Q: A tryptophan sits in one of the target's helices, near a histidine and a tyrosine, with arginine-bearing loops around it. The protein is the bacterial ribonuclease VapC, and the binder is a nanobody.

The target sequence is MLRAVIDTHALIWYLYGDSRLSLTARNFIEQVAEAGDQLAVSAITLAEMVYLGERERINPQTLERLIAEMASESTLLVEIPLNVAAVLTLKDVPRDIVPELPDRIITATAVSLKLPIITRDRKIQASAISVIW

The nanobody starts as QVQLVESGGGLVQAGGSLRLSCAASGSDYIIAMMGWYRQAPGKQRDFLAVITSLGNTDYADSVKGRFTISRDNAKNTAYLQMNSLKVEDTAVYYCAAPEPDDIVFDYWGQGTQVTVSS

How should I read what follows?

A: Every structure and every effect on binding here is inferred by computation, and none is observed. Residues are numbered sequentially along each chain, without an antibody scheme. Each round is compared with the running best, at first the starting design, which has no reliable predicted placement on the target.

Q: What does Ile103Asn do in the nanobody's CDR3?

A: It is disfavored by the calculation and is dropped. It trades a hydrophobic side chain for a polar amide, but neither version docks convincingly, so no contact can explain the decline.

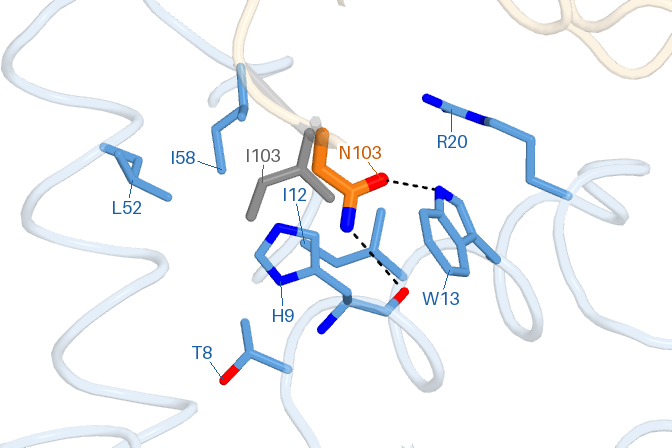
Ile103Asn near target His9, Ile12 and Trp13, with the old side chain gray, the new one orange and target residues blue. Throughout, dashed lines are the polar contacts of just the one model drawn; only those that persist from model to model count as bonds in the text.

Q: And Met33Leu, in CDR1?

A: It underperforms in silico, so methionine stays. Leucine is similarly hydrophobic but branched and less flexible. With both placements uncertain, the cause is unclear.

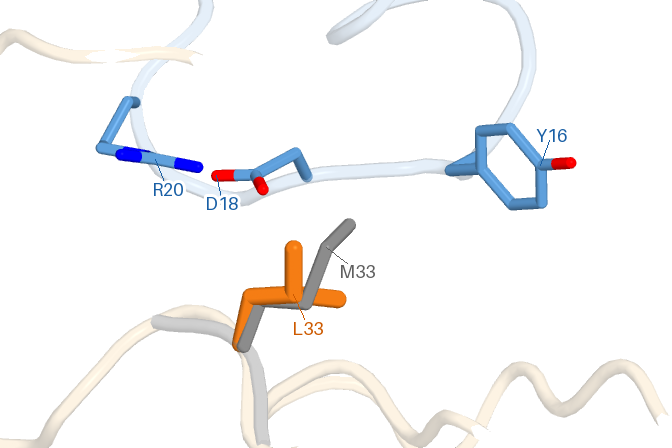
Met33Leu with target Tyr16, Asp18 and Arg20.

Q: What about its neighbor, Ala32Pro?

A: Predicted binding is improved, and this becomes the running best. The nanobody now has a credible pose, with Pro32 resting against target Arg20. Proline restricts the backbone, so it may steady CDR1 while offering a nonpolar ring to the arginine's long stem.

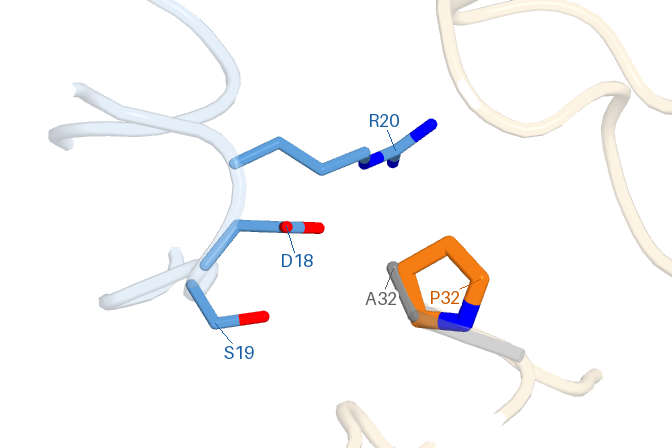
Ala32Pro with target Asp18, Ser19 and Arg20.

Q: How does Ser53Arg fare in CDR2?

A: It is predicted to diminish binding sharply and is discarded. The nanobody's Ser53 hydrogen-bonds to target Ser19, whereas the arginine variant has no dependable pose. A long, charged side chain probably cannot fit where a small hydroxyl meets this loop.

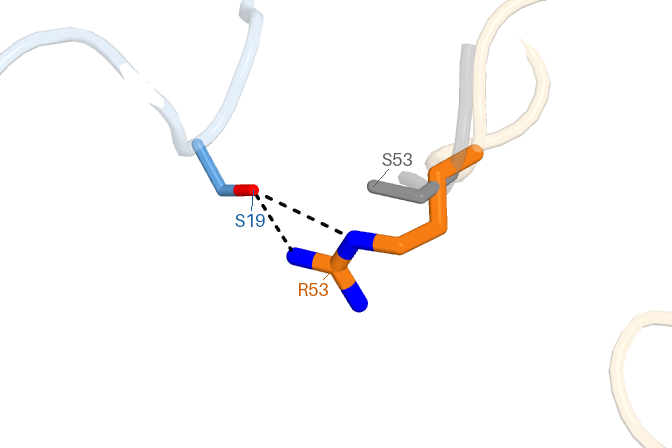
Ser53Arg with target Ser19.

Q: And Leu54His, next along CDR2?

A: The calculation strongly disfavors it, and leucine is retained. Leu54 lies against target Ser19, and with histidine the docking becomes uncertain. A flat, polar ring may be a poor substitute for leucine's nonpolar surface.

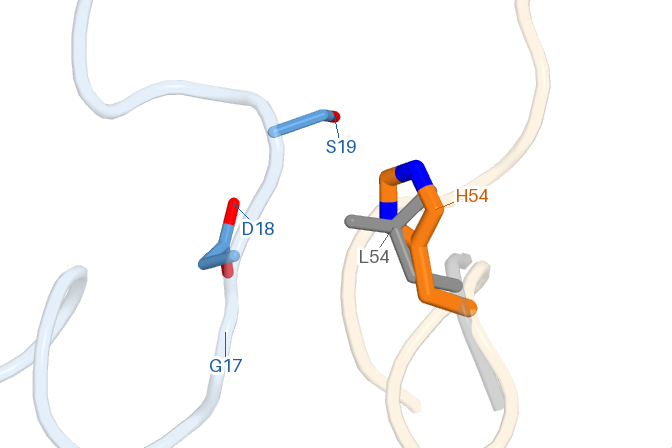
Leu54His with target Gly17, Asp18 and Ser19.

Q: What follows from Tyr59Leu, also in CDR2?

A: Predicted binding is essentially unchanged, so the running best stands. The nanobody's Tyr59 only grazes target Gln61, while leucine hydrogen-bonds to it through the backbone. Nanobody Asp58 also gains a hydrogen bond to Gln61, but Ile103 loses its packing on target Trp13. These shifts may cancel, and the tyrosine ring seems to contribute little.

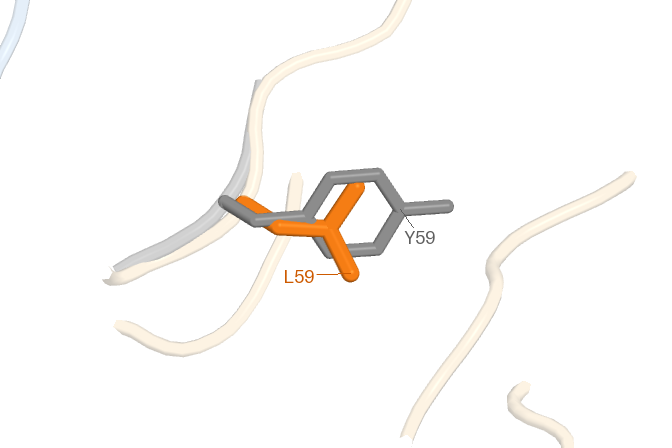
Tyr59Leu, with no target residue near enough to be drawn.

Q: What does Asp102Lys do in CDR3?

A: Predicted binding is greatly reduced, and the mutation is dropped. Asp102 hydrogen-bonds to target His9 and, through its backbone, to target Arg20. With lysine, no reliable pose remains. Its greater length or its positive charge near the target's arginines could be responsible.

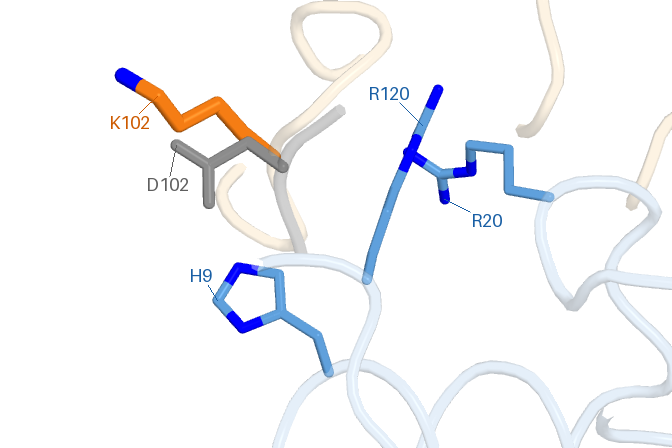
Asp102Lys with target His9, Arg20 and Arg120.

Q: And Phe105Leu, further along that loop?

A: It performs about equally in silico, so phenylalanine stays. Both residues make a backbone-to-backbone hydrogen bond with target Arg57 and pack against target Ile58, and leucine also leans on Arg57. Elsewhere, nanobody Tyr37 loses its hydrogen bond to the Ile58 backbone, Asp58 loses one to target Asn59, and Val104 comes away from target Leu52. An aromatic ring appears not to be essential here.

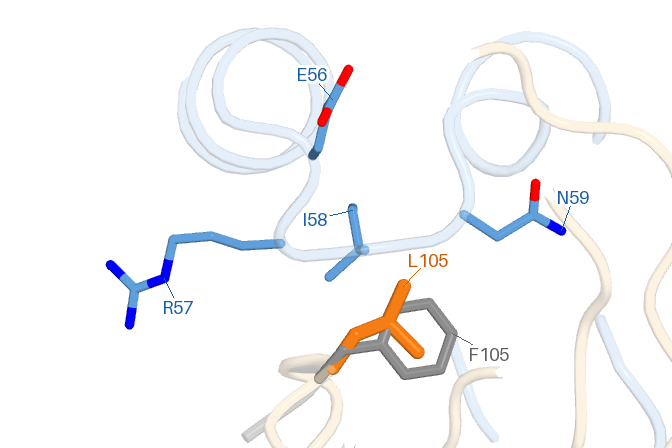
Phe105Leu with target Glu56, Arg57, Ile58 and Asn59.

Q: How about Glu99Asp/Pro100Tyr, together in CDR3?

A: The pair outperforms the running best in silico, and both are carried forward. Previously, each position hydrogen-bonded to target Arg20 through its backbone. Now Asp99 only brushes that arginine, while Tyr100 keeps the bond and adds packing against it. Nanobody Thr57 also gains a backbone hydrogen bond to target Arg65. Aromatic rings often pair well with arginine, but neither mutation appears alone, so the credit cannot be assigned.

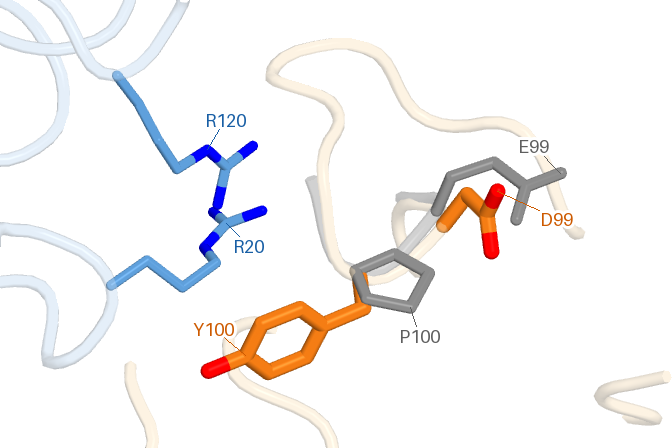
Glu99Asp/Pro100Tyr with target Arg20 and Arg120.

Q: What happens with Asp102Phe?

A: It underperforms badly in silico and is not kept. In the running best, Asp102 makes a backbone hydrogen bond to target Arg20, and with phenylalanine the complex cannot be placed reliably. Lysine and phenylalanine differ chemically but are both larger than aspartate, which suggests limited room.

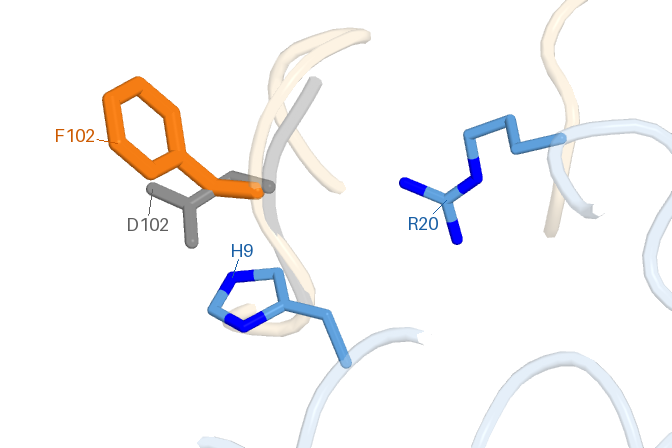
Asp102Phe with target His9 and Arg20.

Q: And Phe105Trp?

A: This is predicted to boost binding and joins the running best. Tryptophan preserves the backbone bond with target Arg57 and the packing on target Ile58, and it also lies against Arg57. Leucine touched both residues without a gain, so the contacts alone do not explain this. The broad indole ring may cover them more fully.

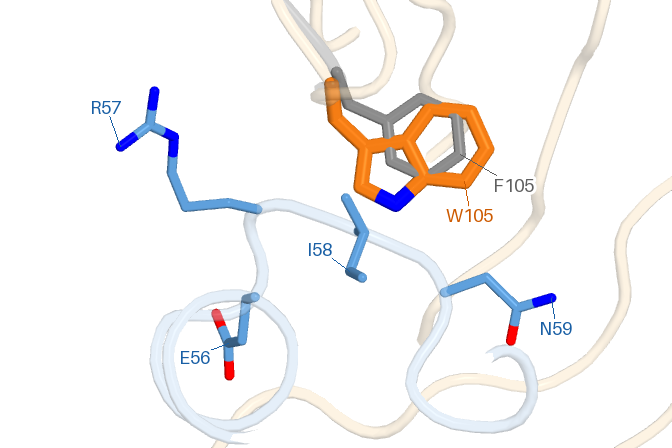
Phe105Trp with target Glu56, Arg57, Ile58 and Asn59.

Q: What does Asp101Trp do, in the middle of CDR3?

A: The calculation favors it, and it is carried forward. Asp101 forms a salt bridge with target Arg120. Tryptophan gives that up and instead nestles against target Trp13, Arg20 and Arg120. An exposed salt bridge competes with water, so a large ring meeting both aromatic and arginine surfaces may be worth more.

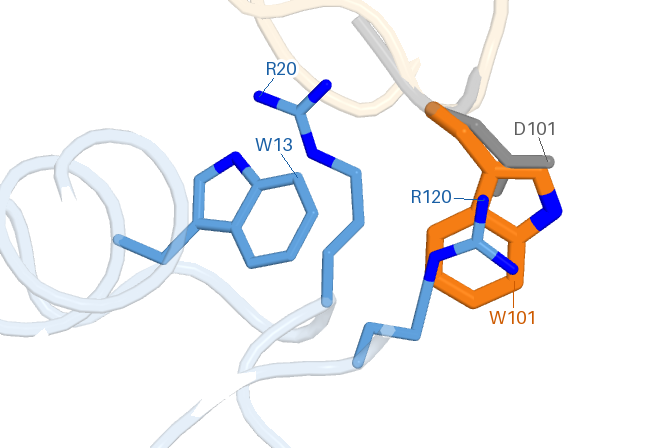
Asp101Trp with target Trp13, Arg20 and Arg120.

Q: How does Asp58Glu fare in CDR2?

A: Predicted binding is markedly reduced, so aspartate stays. Both acids hydrogen-bond to target Tyr16, pack against Tyr16 and Gln61, and form a salt bridge with target Arg65. The visible loss is elsewhere, as the nanobody's framework Phe47 no longer packs on Gln61. The extra methylene may nudge the surfaces apart, though the contacts hardly account for so large a drop.

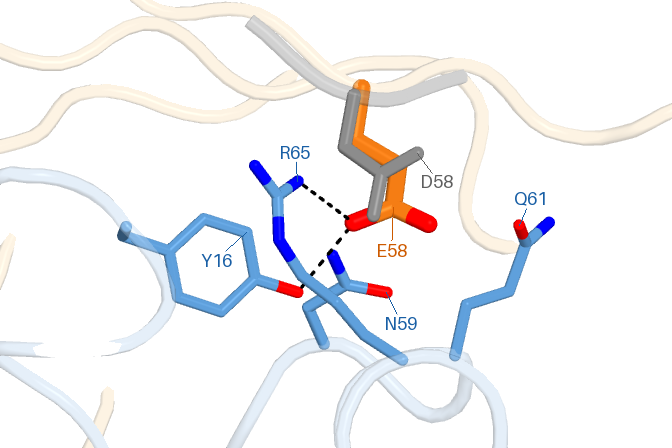
Asp58Glu with target Tyr16, Asn59, Gln61 and Arg65.

Q: What about Asp102Ser?

A: Predicted binding holds about level, and the running best keeps aspartate. Serine makes the same backbone hydrogen bond to target Arg20. The negative charge therefore looks dispensable, and all three substitutions here fit a preference for a small, polar side chain.

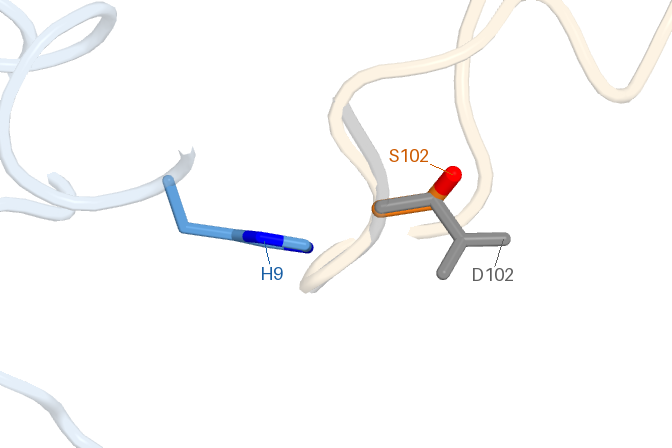
Asp102Ser with target His9.

Q: And Thr57Gly/Trp105Ser, in CDR2 and CDR3?

A: The pair is predicted to diminish binding severely, and neither mutation is kept. In the running best, nanobody Thr57 has only a glancing contact with target Arg65, while Trp105 bonds to the backbone of target Arg57 and covers it and Ile58. The variant has no trustworthy pose. Serine removes much nonpolar surface and glycine could loosen CDR2, so either or both may be responsible.

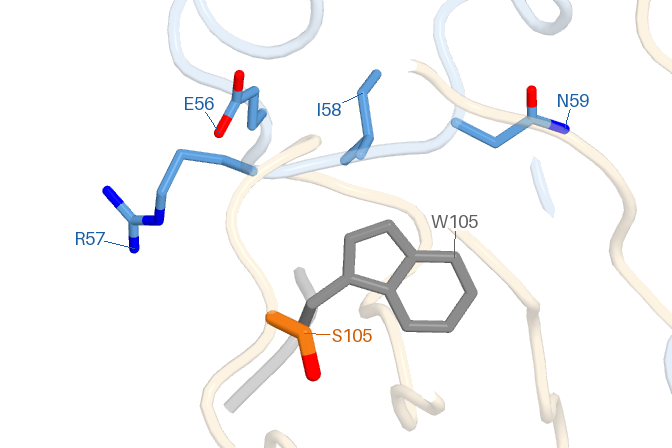
Trp105Ser laid onto the earlier design's pose, with target Glu56, Arg57, Ile58 and Asn59.

Q: Which design comes out best overall?

A: The one carrying Ala32Pro/Glu99Asp/Pro100Tyr/Asp101Trp/Phe105Trp. It far outperforms the start in silico, and its interface is predicted with confidence.

Its sequence is QVQLVESGGGLVQAGGSLRLSCAASGSDYIIPMMGWYRQAPGKQRDFLAVITSLGNTDYADSVKGRFTISRDNAKNTAYLQMNSLKVEDTAVYYCAAPDYWDIVWDYWGQGTQVTVSS

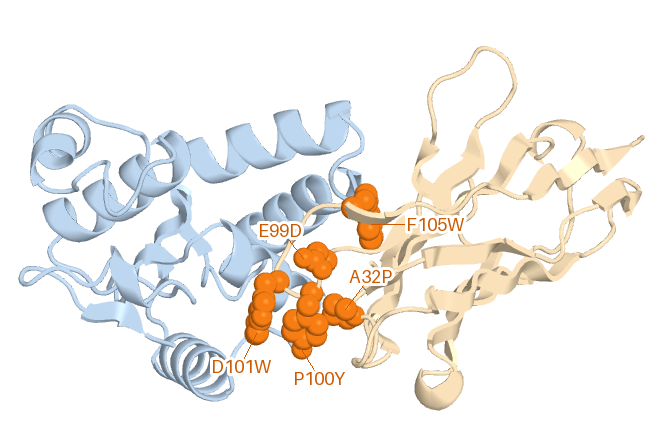
The whole final complex, with the target pale blue, the nanobody pale orange and the side chains that differ from the start as orange spheres.

Q: What does this target want from a binder?

A: The predictions favor rings against its arginines. Nanobody Pro32, Tyr100 and Trp101 gather around target Arg20, with Trp101 also reaching Trp13 and Arg120. Position 105 suits a sizeable hydrophobic residue over target Arg57 and Ile58, with tryptophan the best of those tried. Between these rings, nanobody Ile103 packs against target His9, Ile12 and Trp13, and Val104 against Leu52 and Arg57.

Elsewhere, the predictions favor a close fit: a small, polar residue at nanobody position 102, Ser53 and Leu54 against target Ser19, Met33 against target Tyr16, and the short acid Asp58 meeting target Tyr16 and Arg65. The framework also takes part, with Tyr37 bonding to the target's Ile58 backbone, Arg45 pairing with its Glu56, and Phe47 lying on its Asn59, Pro60 and Gln61.

The calculations argue against large side chains at nanobody position 102, arginine at 53, histidine at 54, a longer acid at 58, and shrinking 57 and 105 together. They also disfavor asparagine at 103 and leucine at 33, though those comparisons lack a reliable pose.